Designing a small helical binder for a DUF86 domain-containing protein

The target, a DUF86 domain-containing protein: MTRDAAVLLDDILESIEKIEEYARGANERDFKSDGLMQDAILRRLELIGEAVKSIPEKTRSENPRVPWREIAGLRDVLIHAYFGVEPERVWKVVKRDLPALKREATRLRDSLKKR

The starting design, a 70-residue minibinder: MSDEEYERRRREFEEFVREVKRRVERGEITSEEPSRLFDEFVKKKGFKKFWGFLILYFYLKLQLLLKQNQ

This is the structural model for those sequences.
Amino acid sequence: MTRDAAVLLDDILESIEKIEEYARGANERDFKSDGLMQDAILRRLELIGEAVKSIPEKTRSENPRVPWREIAGLRDVLIHAYFGVEPERVWKVVKRDLPALKREATRLRDSLKKR
Amino acid sequence: MSDEEYERRRREFEEFVREVKRRVERGEITSEEPSRLFDEFVKKKGFKKFWGFLILYFYLKLQLLLKQNQ
């Protein structure tokens, strides 16, 4: 696999931006009651996981603060353990973790483009 | 976080998942308690960054492991 890591990071950032768009103006109560919004956001988290899987380990080690392995595994657990998905835990990711992931992915993508 | 710190954190989650799974299977705790225990685990460890991703992944991994043993 020779996909450019910067392209994969762009894909991750696009999915984060879509999640931000889907959640715009919503609070946790809105999210918990909106199955369409839930499905759209979960789909984007799955896409983020698939993109992370393809990022070379050398690139991921440049930012070891990100839990790359667990993010890469998100699609598998979201699909196969769908019965255990709690909307409030997804919302915590959207509101607390996603902004941090966006910052780290941006820094890494920009670093790669300057090389 | 260094590679060593990340690996230690990951091992802590893995051990926590194994212990909670064991306690549920033995009937020592009910099936609804793991969600609360995960929240308490995170609070006790004091780590805030990316904990949402970690809990989401490991909690669902626990659910999958419990289902596979049925």

The site is mostly helical. The target's I71, L74, V77, L78, V93 and L101 form a nonpolar surface, accompanied by the charged R69, E70, E86, R89 and D97. The binder lays its third helix along this surface, while its first helix reaches target E70 and its second meets target E86 and R89. All structures and binding effects here are model predictions, and experiments might show something different. Each variant is made from the best binder so far, called the working design.

Checked in silico, K48R with Y59F looks like a wash. Binder loop position 48 makes no lasting contact with either side chain. In the third helix, losing the tyrosine hydroxyl removes a hydrogen bond to target E86, but the ring stays against that residue and also meets target R89. The bond appears dispensable, and the working design stays as it is.

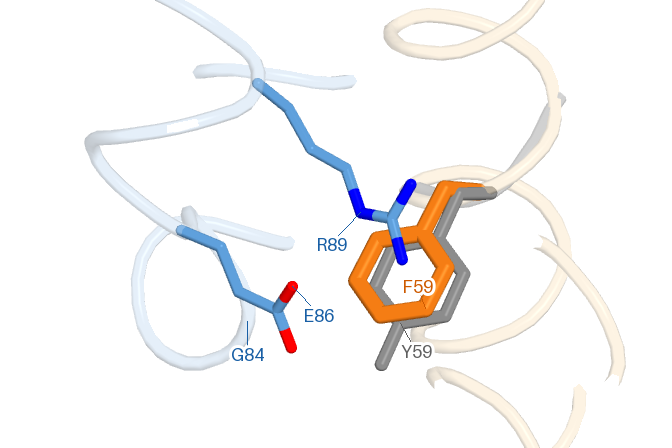
Y59F near target G84, E86 and R89, with the old side chain in gray, the new one in orange and the target's residues in blue. Here and below, any dashes link polar atoms that lie close in one sampled model; the text goes by what most predictions agree on, which may be fewer bonds.

Scoring F53D with L60V suggests far poorer binding. Binder F53 normally nestles among target I71, L74, V93 and L101, while binder L60 covers the patch around target V77, L78 and V85. The variant cannot be placed reliably. A carboxylate is probably costly in such oily surroundings, and valine has less reach than leucine, but the two effects are not separated.

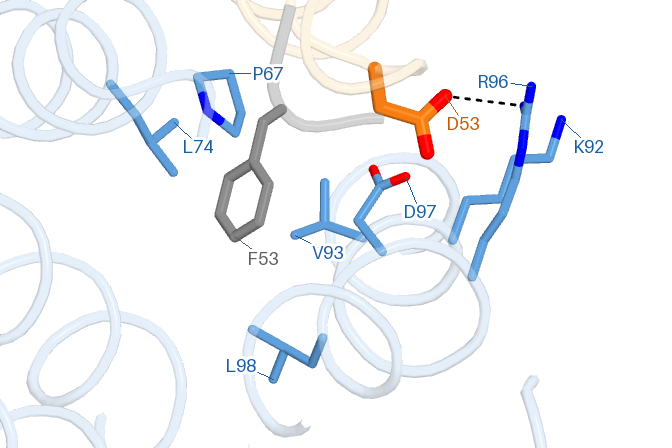
F53D among target P67, L74, V93, D97 and L98.

By the model's reckoning, the variant with Y57N, F58N, L60I and Q63I is a weaker binder than the working design. N57 only grazes target E70 and V77, where the tyrosine lay firmly, and N58 loses target E70. I60 keeps target V77 and V85 but gives up L78, A81 and G84, and I63 leaves target F83. Thinner coverage along the third helix is the likely cost.

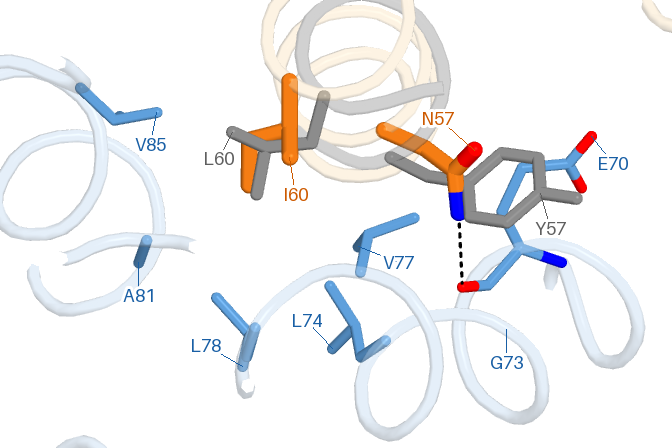
L60I and Y57N with target E70, G73, V77, L78 and V85.

Against the working design, the combination of Y6M, R10W, W51H and L56I is predicted to lose heavily on binding. It removes the tyrosine that hydrogen-bonds to target E70 and reshapes the leucine resting on target L74 and V93. Binder R10 had sat near the like-charged target R69, and binder W51 had only brushed target D97. No dependable complex emerges, so contacts cannot identify the cause.

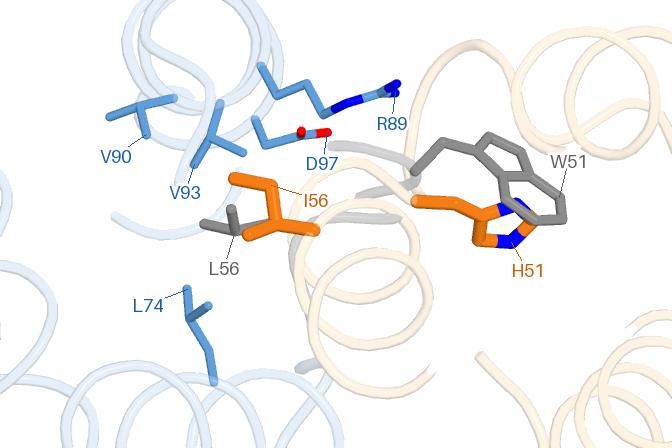
L56I and W51H with target L74, R89, V90, V93 and D97.

For D3R with R36E, the prediction is a probable wash. Position 3, in the binder's first helix, skims target P64 before and after, and position 36, in the second, holds no stable contact. Both charge reversals seem too peripheral to matter, and neither is kept.

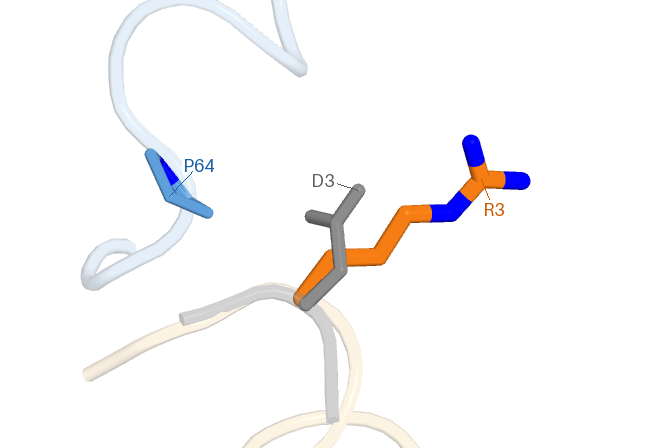
D3R beside target P64.

Checked in silico, R10Y, S35E, R36A and L56N together look like a severe downgrade. In the working design, binder S35 hydrogen-bonds to target E86 and R89, and binder L56 lies on target L74 and V93. The variant's placement is uncertain, so only inference is possible: glutamate may be repelled by target E86, and asparagine's polar amide is a poor partner for hydrocarbon side chains.

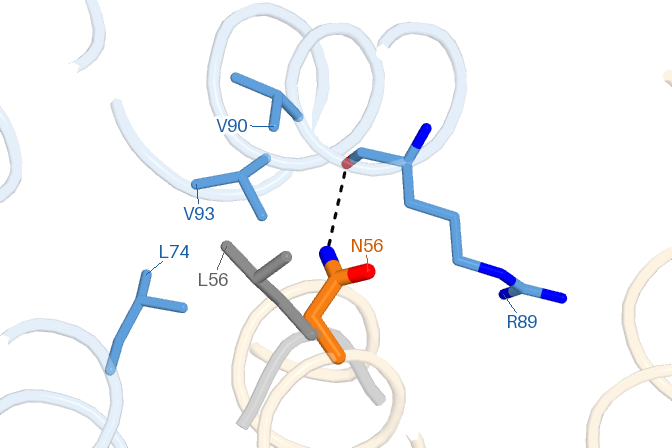
L56N with target L74, R89, V90 and V93.

Scoring D3E, R36W, D39E and L56D suggests much poorer binding. Contacts at binder positions 3 and 36 are unchanged, and E39 preserves the salt bridge to target R89. D56 forms its own salt bridge to that arginine, but loses target L74 and sits near the negative target D97. Binder F50 also sheds contacts. A new ion pair apparently does not repay the loss of nonpolar packing, although L56D is not tested alone.

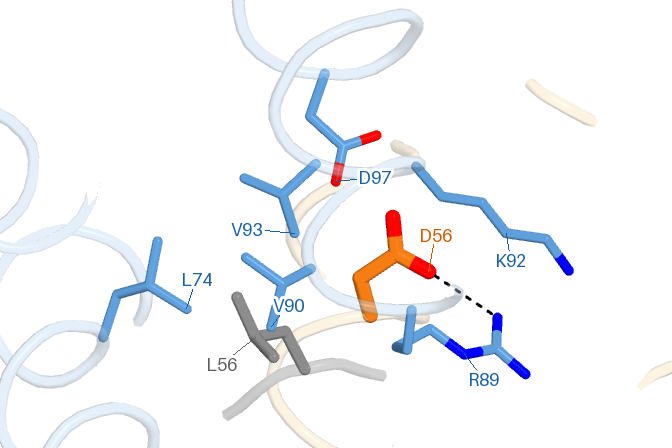
L56D with target L74, R89, V93 and D97.

By the model's reckoning, the D39K and K49H variant is a far weaker binder than the working design. Reversing the charge at 39 breaks the salt bridge to target R89. H49 removes a positive charge from near target R65 and R103, but neighboring contacts rearrange: binder K48 and W51 gain hydrogen bonds, while binder F50 leaves target V66, P67 and A100. Either the broken bridge or the altered loop could be responsible.

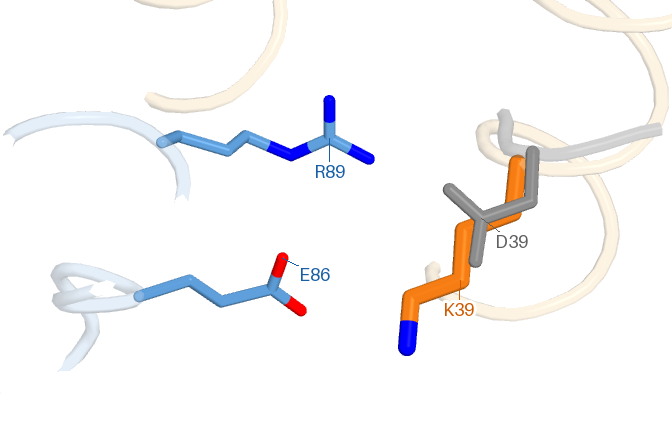
D39K near target E86 and R89, with the old binder laid onto the new pose.

Against the working design, Y57W with F58Y likely loses on predicted binding. W57 covers the same target residues as the tyrosine, E70, G73 and V77, so its larger ring finds no new partner. Y58 makes only glancing contact with target E70, where phenylalanine sat closely. That loosening may contribute, but the contacts explain little of the result.

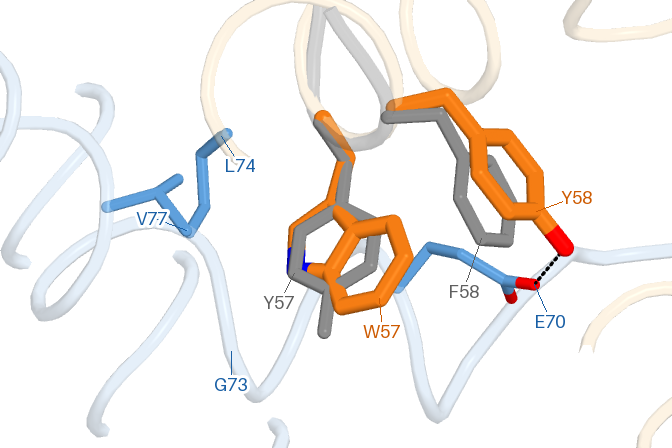
Y57W and F58Y with target E70, G73, L74 and V77.

For D3P, Y6F, R36E and Y59F together, the prediction is a probable improvement. The binder shifts on the target. Position 6 gives up target P67 and its hydrogen bond to target E70, and both P3 and F6 settle against target R69, whose long side chain offers a surface for rings. Binder M1 gains backbone hydrogen bonds with target R69 and E70, and binder R10 no longer sits by the like charge of R69. In the binder's loop, W51 takes over target P67 from F50.

E36 makes no stable contact, and F59 again lies against target E86 and R89. Both changes appeared earlier in neutral variants, which points toward the first helix as the source of the gain without proving it. All four changes enter the working design.

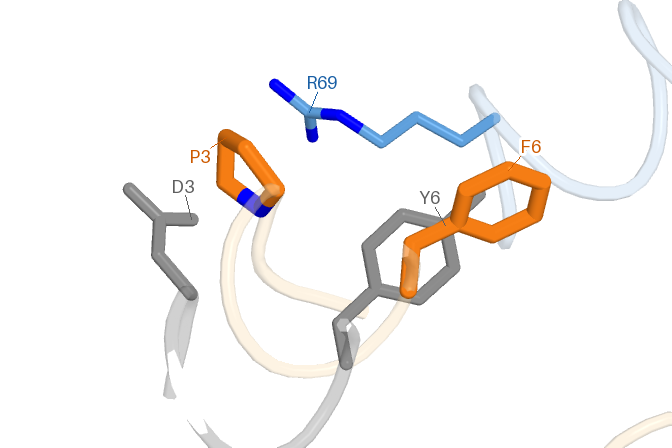
Y6F and D3P beside target R69, with the old binder laid onto the new pose.

Checked in silico, K48R with F50G looks like an upgrade. Since the shift, binder F50 has had no lasting partner, and the glycine replacing it only brushes target D97. Position 48 still has no steady partner. Elsewhere, binder F6 gains target E70 and binder L56 gains target R89, while binder M1 and W51 lose contacts. Glycine may let the loop relax and the helices seat better, though the contacts do not settle this. Both changes are carried forward.

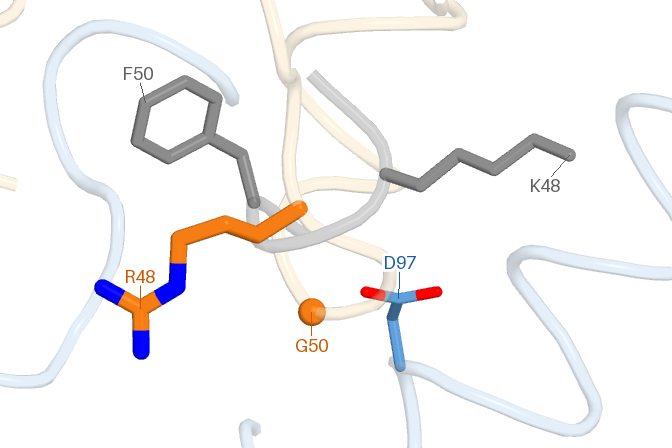
F50G and K48R with target D97, the old binder laid onto the new pose.

Scoring P3K with G52Q suggests far poorer binding, and the model finds no convincing arrangement. Lysine puts a positive charge where proline rested on target R69. Binder G52, at the start of the third helix, comes close enough to hydrogen-bond to target D97 through its backbone, and a glutamine side chain may obstruct that approach.

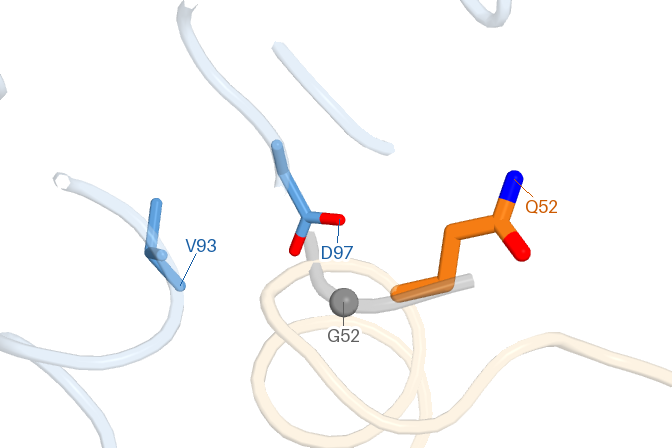
G52Q near target V93 and D97.

By the model's reckoning, the variant with F53I, F59I, L60F and L64F is a much weaker binder than the working design. All four positions face the target: 53 in the hollow around target I71 and L101, 59 on E86 and R89, 60 on V77, L78 and V85, and 64 on H80. The replacements are all hydrophobic, yet no reliable pose results, suggesting that shape matters as well as greasiness.

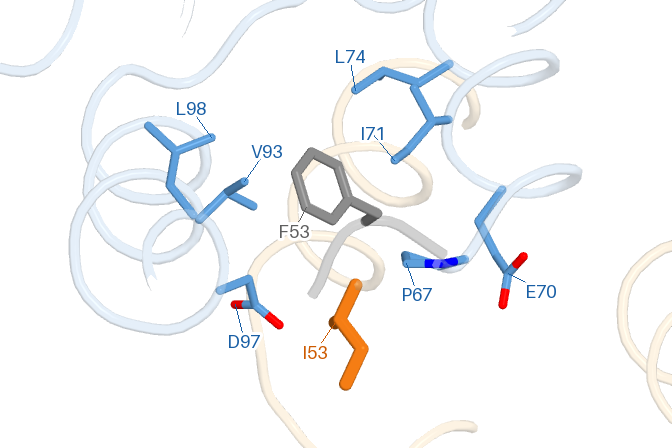
F53I with target P67, I71, L74, V93 and D97, the variant laid onto the earlier design's pose.

Against the working design, the set L54V, L56K, L60Y and Q63D is expected to lose badly on binding. Binder L54 had leaned on target E70, and binder Q63 on target G84. Lysine brings charge to the spot between target L74, V90 and V93, close to the positive R89, and tyrosine may crowd the space that binder L60 fills. These are inferences, since the variant has no trustworthy placement.

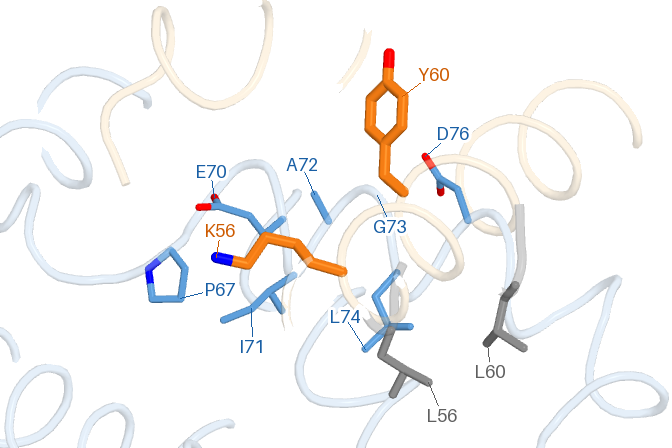
L60Y and L56K with target P67, E70, I71, G73, L74 and D76, the variant laid onto the earlier design's pose.

For S35K, L54Q, F59Y and L60G, the prediction is a probable impairment. K35 forms a salt bridge with target E86, though near the positive target R89. Q54 hydrogen-bonds to target E70, and Y59 keeps the ring's contacts. G60, however, scarcely reaches the nonpolar patch that leucine covered, and the binder's first helix slips from target R69 toward P64, R65 and V66. The added polar bonds seem unable to replace the lost packing.

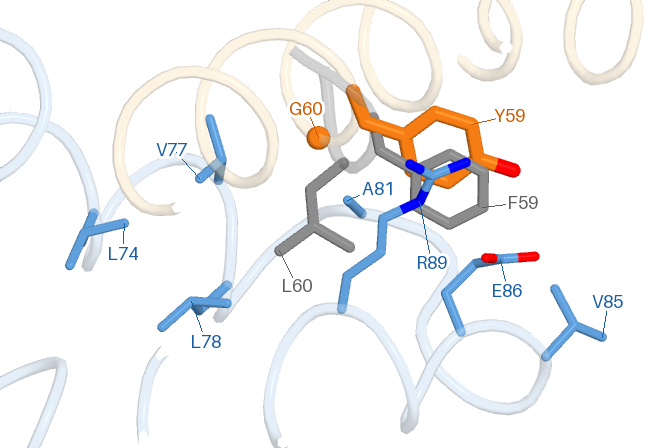
L60G and F59Y with target V77, L78, V85, E86 and R89.

Checked in silico, P3K with F53L looks like a downgrade. L53 retains target I71, V93 and D97 but no longer reaches P67, L74 or L101, so leucine appears to underfill the hollow. K3 leaves target R69, as does binder F6, and binder L56 loses target L74. Both changes may contribute.

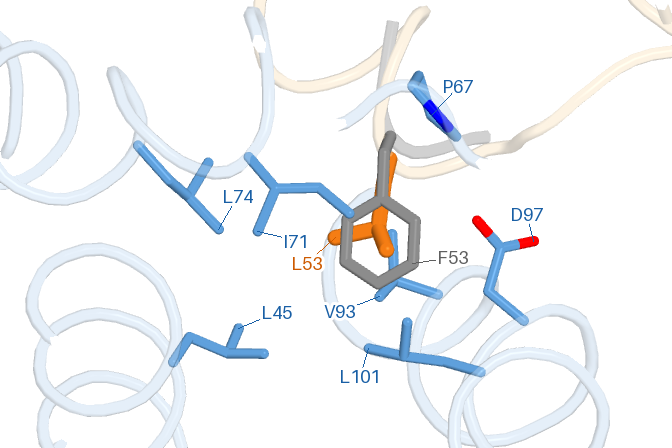
F53L among target P67, I71, L74, V93, D97 and L101.

Scoring G52Q with L60G suggests far poorer binding. The binder adopts a different pose in which neither position holds the target, losing the backbone bond to target D97 and the leucine's contact with target V77, L78 and V85. Each change has appeared before in a losing variant, but neither has been isolated.

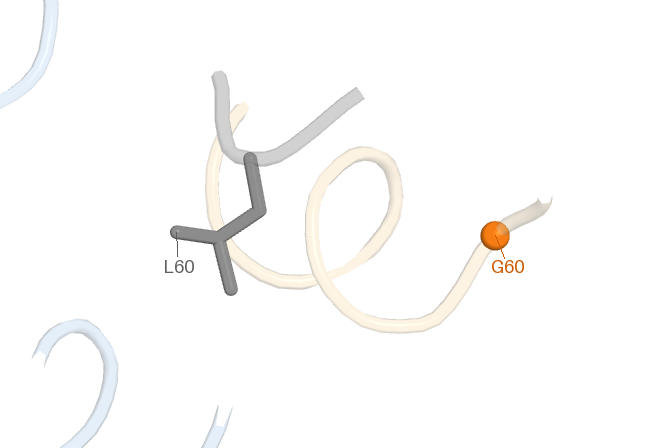
L60G with the old binder laid onto the new pose, and no target residue near enough to be drawn.

The best design overall carries D3P, Y6F, R36E, K48R, F50G and Y59F. It is predicted to bind far better than the starting design, and its interface is modelled with confidence.

Its sequence: MSPEEFERRRREFEEFVREVKRRVERGEITSEEPSELFDEFVKKKGFRKGWGFLILYFFLKLQLLLKQNQ

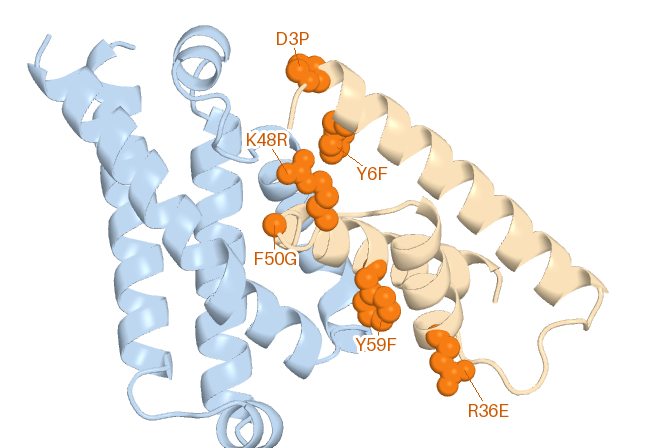
The whole final complex, with the target in pale blue, the binder in pale orange and the side chains that differ from the start as orange spheres.

The predictions favor a binder whose third helix fits the target's nonpolar surface closely. That means phenylalanine at 53 for the hollow around target I71, L74 and L101, leucine at 56 against target L74 and V93, tyrosine at 57 over target G73 and V77, and leucine at 60 on target V77, L78 and V85. Around this core, they favor glycine at 52 beside target D97, serine at 35 bonding to target E86, and an acidic residue at 39 paired with target R89. The gains come with the core left intact, in variants that set proline at 3 and phenylalanine at 6 against target R69, then put glycine at loop position 50. Binder positions 36 and 48 seem tolerant, and 59 accepts phenylalanine or tyrosine.

Because the changes come in groups, these preferences remain inferences. The predictions argue against charged or polar side chains at binder positions 53 and 56, against shrinking, enlarging or rebranching the core residues, against glutamine at 52 or lysine at 39, and against trading nonpolar packing for extra hydrogen bonds or salt bridges.